Fitting a helical minibinder to a Gemmataceae phage protein

A tryptophan, followed along its helix by an aspartate, a phenylalanine and an arginine, marks a largely helical site on the target, a phage protein from Gemmataceae. The binder has 63 residues and two helices. Structures and binding changes alike are computed, not measured.

Target sequence: MRPRYLHQEFDRCLLSLDGHDYPTEYRWLRAHGFKGLTPWHCLDDASVAAGWRREFAAEAGGGSIPVRDILPFAYAQHTDDVAGFVVSGGTVTPQVCVAHLTWSGKPEEPGWPSCVLFPGVWDWFRAACAESQEWCSPEELTDLTDNIMD

Starting binder: MKKYSEKYKNSPEYKKIQEIFKEFLKKLDKLLEEYRKKGLSLEEFFRRLKKIFKKFNRDLRAV

Structure prediction before any mutation:
Amino acid sequence: MRPRYLHQEFDRCLLSLDGHDYPTEYRWLRAHGFKGLTPWHCLDDASVAAGWRREFAAEAGGGSIPVRDILPFAYAQHTDDVAGFVVSGGTVTPQVCVAHLTWSGKPEEPGWPSCVLFPGVWDWFRAACAESQEWCSPEELTDLTDNIMD
Amino acid sequence: MKKYSEKYKNSPEYKKIQEIFKEFLKKLDKLLEEYRKKGLSLEEFFRRLKKIFKKFNRDLRAV
Repeated sequence: MRPRYLHQEFDRCLLSLDGHDYPTEYRWLRAHGFKGLTPWHCLDDASVAAGWRREFAAEAGGGSIPVRDILPFAYAQHTDDVAGFVVSGGTVTPQVCVAHLTWSGKPEEPGWPSCVLFPGVWDWFRAACAESQEWCSPEELTDLTDNIMD
Repeated sequence: MKKYSEKYKNSPEYKKIQEIFKEFLKKLDKLLEEYRKKGLSLEEFFRRLKKIFKKFNRDLRAV
């Protein structure tokens, strides 16, 4: 028995946005309690996720990002970085875009806004784990383990 | 965040965390390779992935 996240509705997991279902592998992760992997935090609020989608589209409209639309699922703490499933022709694809946006005005690298593309959520997850491994300290361990549930 | 973690790089806890990540990533890489080659059903992939997550989380909590 998994008491914290037996049902998506009770865990307040964001499993669809703007009429699109998130891909099955992502929904599986959320159904089992995955909330993030420091520095990444899964998006749980539809209005916040929709906000990231609009900000992505606005910055992508400047022409520097080869993807025009995403279904956001996570953001990196203390950054303007968002991860989302690429939406193409009105269809959510398995491809993940991690975008380095500039809306907060923080000093960023030359060439931002930009993105990195992954074939699927597991490729993104693998990269996110490597990032988490580099930055994880004993003091952040409780936050990390609480977000990678079961 | 990077400067903060450098303070702890030589601690036994940090080293243990690094070993736990290495083991997890090695298992994940092998599982993903099998999945990409279509040697696993989606159900079997999720079953094995769940095992890896459980061990990873358990090992981290023990630090």

That tryptophan is target W122. Every swap is in the binder, and each mutant is compared with the parent sequence, the best design so far.

1. F21→E/L28→Y alters the first helix, where F21 touches target S132, Q133 and L144, and L28 touches target F125 and R126. The pair has no appreciable effect on predicted binding and is dropped. E21 retains only Q133, while Y28 adds a hydrogen bond to the target W122 backbone. The pose shifts, so neither swap can be judged separately.

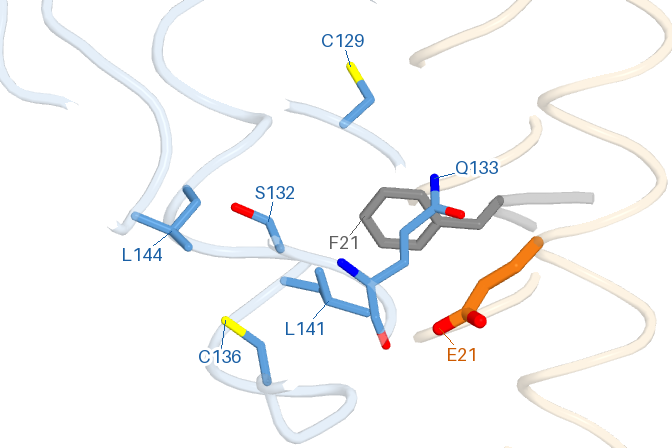
F21→E beside target S132, Q133 and L144, with the old side chain gray, the new one orange and target residues blue. These views use one predicted model apiece and draw its polar contacts as dashes; the discussion ignores those that don't recur across predictions.

2. F21→R replaces the same ring alone. This mutant is a loser in predicted binding, and the parent sequence stands. R21 hydrogen-bonds to target S132 and the backbones of C129 and L141, but leaves L144. Those bonds may not repay the cost of partly burying a charge.

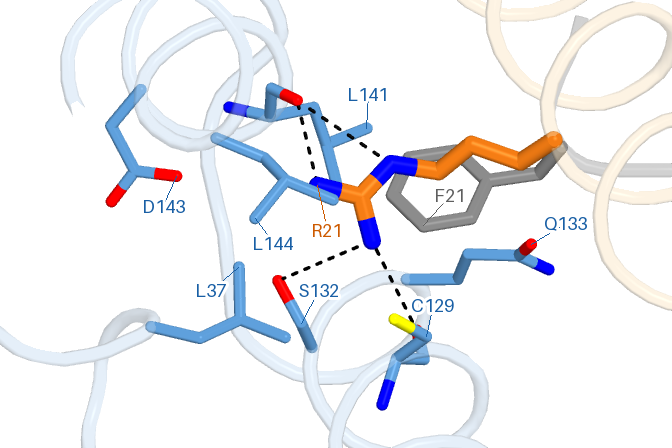
F21→R among target C129, S132, Q133 and L141.

3. F21→W enlarges the ring that meets target S132, Q133 and L144. The computed effect is favorable, and this mutant becomes the parent sequence. W21 keeps those neighbors and reaches target C129 and C136, probably because the broader indole fills the space more completely.

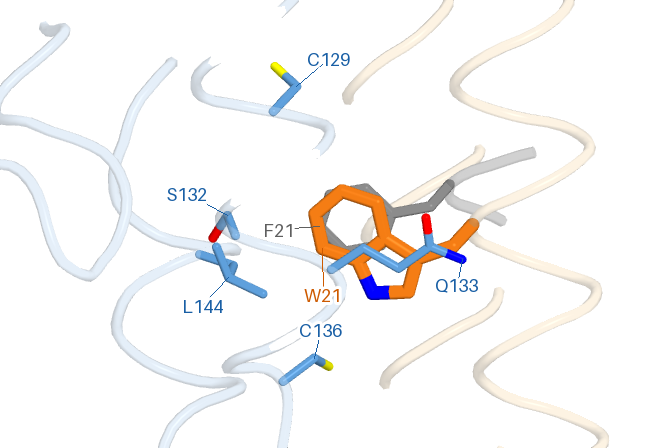
F21→W with target C129, S132, Q133, C136 and L144.

4. Y4→Q/L25→A changes a loop tyrosine lying along target W135, C136 and S137, and a first-helix leucine against target R126 and C129. Predicted engagement falls, so neither is kept. Q4 still forms backbone hydrogen bonds, but A25 only grazes R126. Both swaps remove nonpolar surface, and either could be responsible.

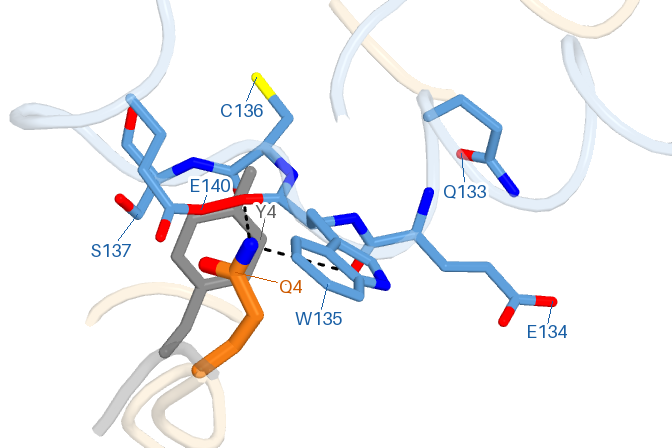
Y4→Q near target W135, C136 and S137.

5. S11→D/L42→R involves a loop serine with no lasting target contact and a second-helix leucine touching target E25 and W28. The modelled interaction is stronger, and both swaps enter the parent sequence. R42 forms a salt bridge with E25 while staying against W28; D11 merely brushes target P138. Charge pairing is a plausible explanation, though neither swap is tested alone.

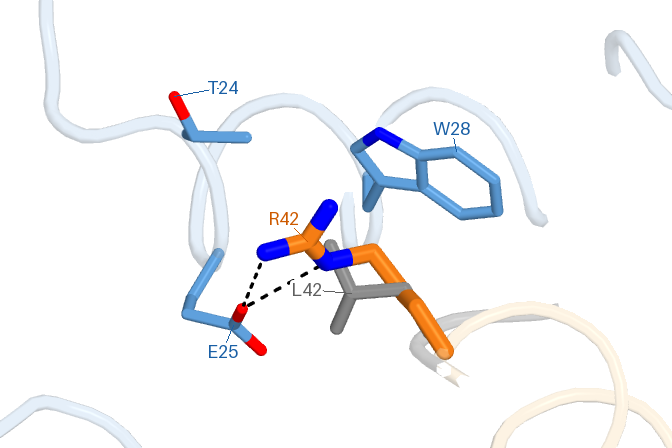
L42→R beside target E25 and W28.

6. Q18→M/K54→E replaces a first-helix glutamine hydrogen-bonded to target Q133 and a second-helix lysine that makes no steady contact. The pair impairs predicted binding and is discarded. M18 touches Q133 without the hydrogen bond, and E54 stays clear of the target, making the lost bond the likelier cause.

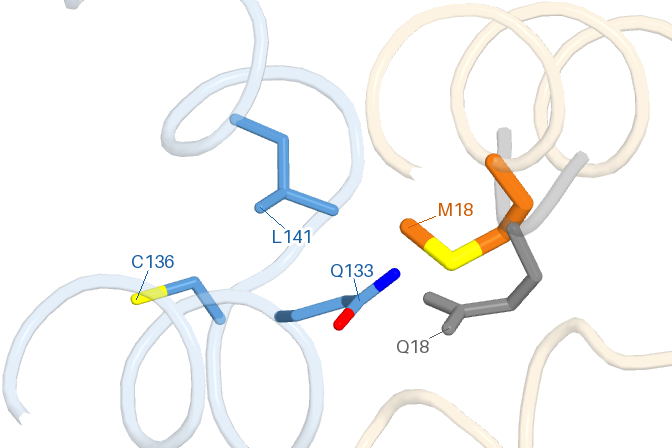
Q18→M with target Q133, C136 and L141.

7. Y35→Q/F46→K removes an aromatic from each helix. Y35 hydrogen-bonds to target E25 and rests against W122; F46 meets target W28, L29, H32 and W122. The predictions make this mutant a loser, and it is set aside. Q35 disengages and K46 keeps only W28, suggesting that flexible polar chains cover this ring-rich patch poorly.

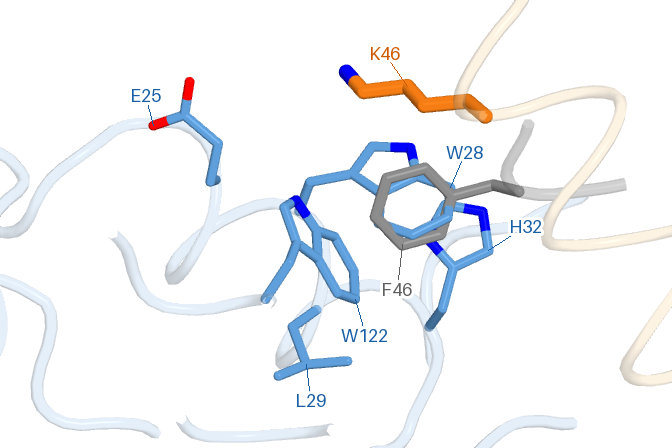
F46→K near target W28, L29, H32 and W122.

8. L25→A/Y35→F shortens the leucine against target R126 and removes the hydroxyl bonded to target E25. The computed effect is strongly unfavorable, leaving the parent sequence unchanged. A25 makes only glancing contact, and F35 loses both E25 and W122. The hydroxyl may hold the ring in place, but its share of the loss cannot be separated from the leucine's.

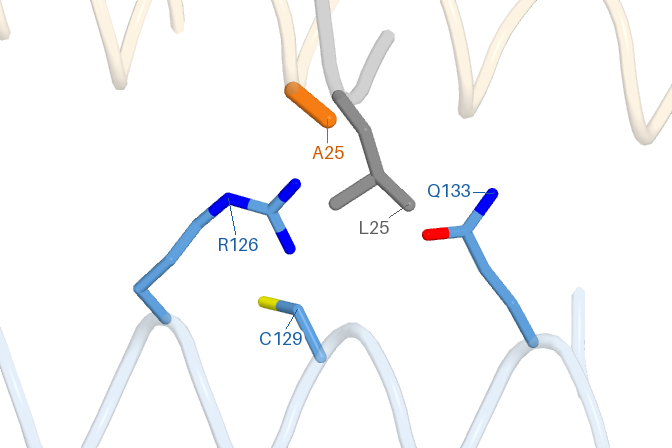
L25→A beside target R126, C129 and Q133.

9. M1→S/K54→E changes the terminal methionine, which touches target W135, and the disengaged lysine. Predicted engagement is comparable, and neither swap is retained. S1 skims target E134 and W135, and E54 skims target D150. Both positions appear tolerant, which further implicates Q18→M in mutant 6.

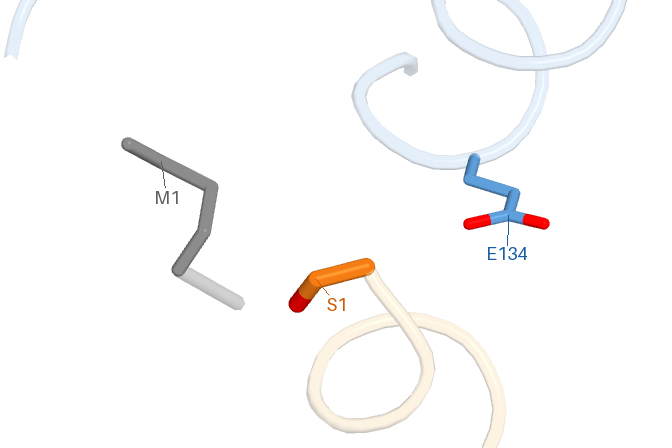
M1→S near target E134, with the old binder laid onto the new pose.

10. K3→R/Q18→E alters a loop lysine salt-bridged to target E134 and the glutamine bonded to target Q133. The modelled interaction is weaker, so the parent sequence stays. Both new residues keep only faint contact with those partners. Conservative swaps can still disturb geometry, and glutamate lacks glutamine's ability to donate a side-chain hydrogen bond.

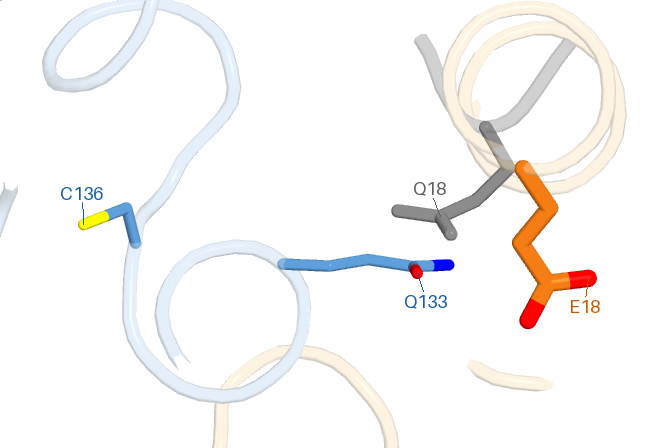
Q18→E with target Q133 and C136.

11. E13→L/W21→L changes a first-helix glutamate that grazes target P138 and the tryptophan spanning target C129, S132, Q133 and C136. The pair severely impairs predicted binding and is rejected. L13 has no steady contact, and L21 reaches only Q133. Losing the indole probably matters most, although the neutral result of mutant 1 shows that context counts here.

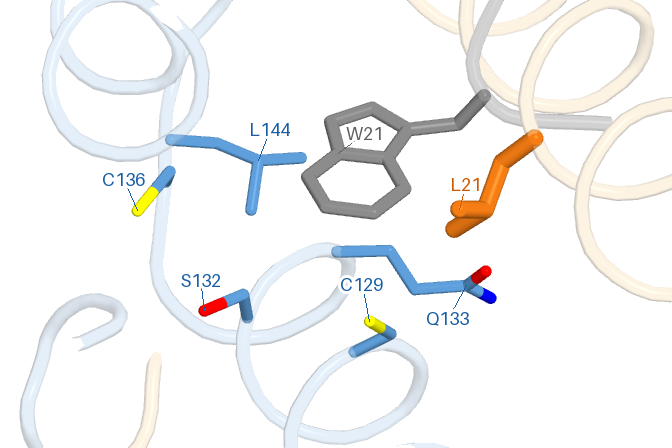
W21→L among target C129, S132, Q133 and C136.

12. I17→L/D29→N replaces two first-helix residues: an isoleucine against target C136, P138 and L141, and an aspartate salt-bridged to target R126. This mutant loses in the computed comparison and goes no further. L17 slips off C136, and neutral N29 touches R126 without the salt bridge. Altered branching, lost charge or both may account for it.

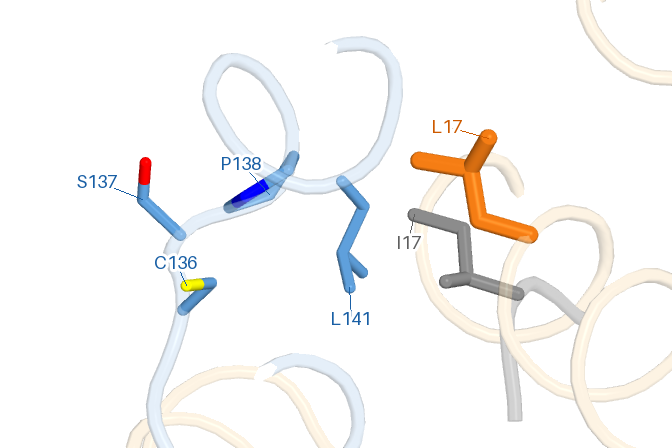
I17→L near target C136, P138 and L141.

13. F53→L trims a second-helix ring that touches target F125, I148 and M149. The predicted effect is essentially null, and the parent sequence is retained. L53 gives up F125 but holds I148 and M149, so an aliphatic side chain seems sufficient.

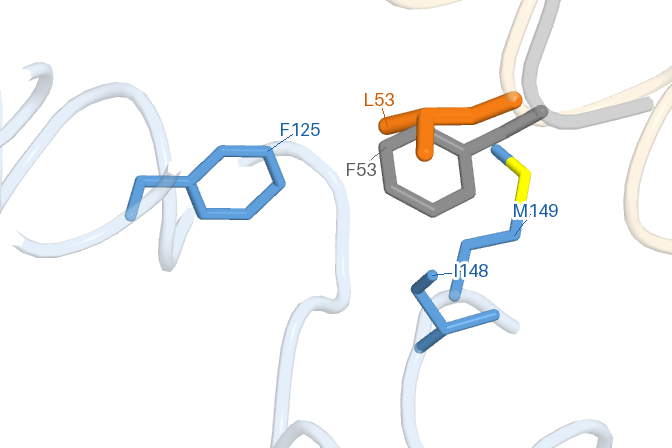
F53→L with target F125, I148 and M149.

14. R36→Q/F53→L repeats that swap and replaces a first-helix arginine that currently has no steady target contact. Predicted engagement improves, and this mutant becomes the parent sequence. Q36 hydrogen-bonds to target D123, while L53 adds target W28. Since F53→L alone is neutral, the gain appears to need R36→Q, alone or in combination.

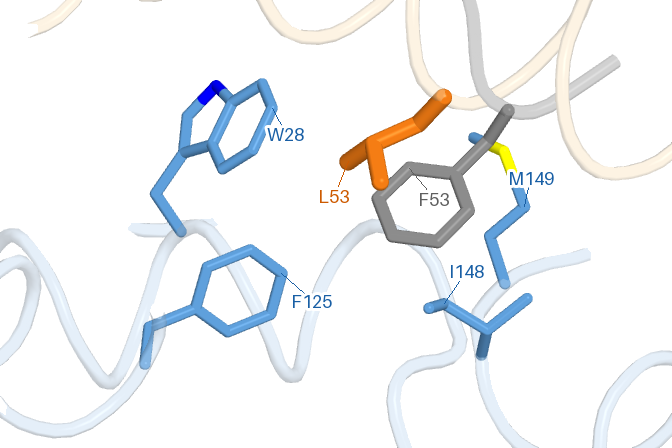
F53→L among target W28, F125, I148 and M149.

15. L25→A/D29→N changes the leucine and the aspartate that both engage target R126. The modelled interaction is weaker, and the pair is dropped. A25 loses contact and N29 scarcely reaches the arginine. R126 likely benefits from nonpolar cover along its chain and a countercharge at its tip, though these contributions are not separated.

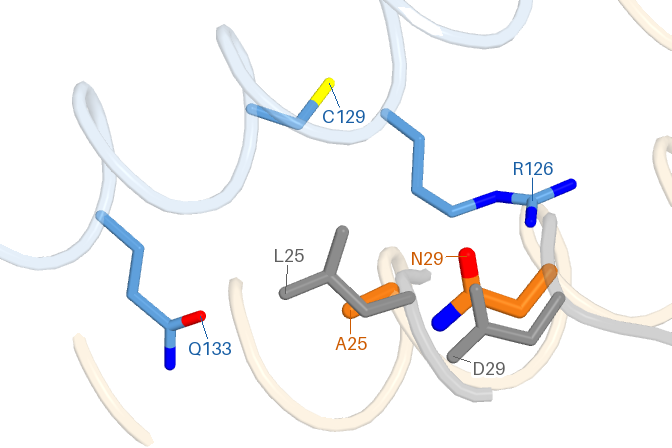
L25→A/D29→N beside target R126, C129 and Q133.

16. Q36→K replaces the glutamine bonded to target D123. It leaves predicted binding about the same and is not adopted. K36 makes no steady contact, so that hydrogen bond seems dispensable, and the contacts do not fully explain the gain in mutant 14.

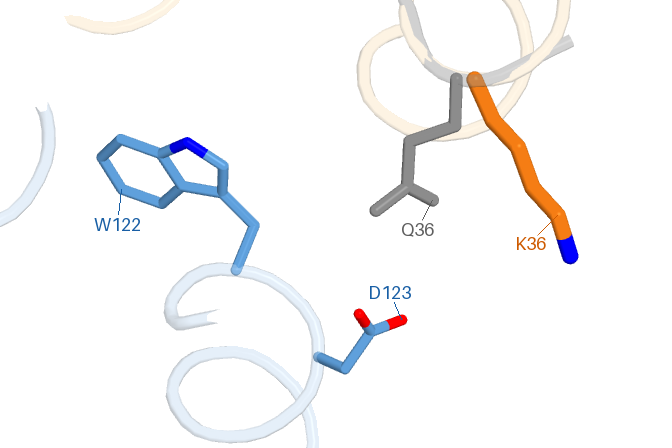
Q36→K near target W122 and D123.

The best design is mutant 14, carrying S11→D/F21→W/R36→Q/L42→R/F53→L. It is predicted to bind far better than the starting binder, with a confidently modelled interface.

Final binder: MKKYSEKYKNDPEYKKIQEIWKEFLKKLDKLLEEYQKKGLSREEFFRRLKKILKKFNRDLRAV

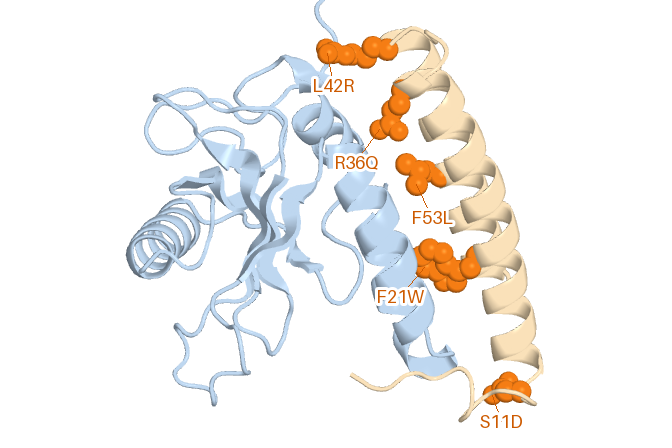
The final complex, with the target pale blue, the binder pale orange and side chains that differ from the start as orange spheres.

The predictions favor a large aromatic at binder position 21, where tryptophan covers target C129, S132, Q133, C136 and L144; this is the clearest lesson from a single swap. Evidence from paired swaps supports keeping binder I17 against target C136, Q18 as a hydrogen-bonding partner for target Q133, and L25 with acidic D29 around target R126. Near target E25, W28 and W122, the favored binder residues are tyrosine at 35, a positive side chain at 42 and an aromatic at 46. Binder position 53 accepts leucine or phenylalanine, while positions 1 and 54 appear tolerant, and 36 takes glutamine or lysine. The predictions argue against arginine or leucine at binder position 21, alanine at 25, and swaps that give up the polar pairings at 18, 29 and 35.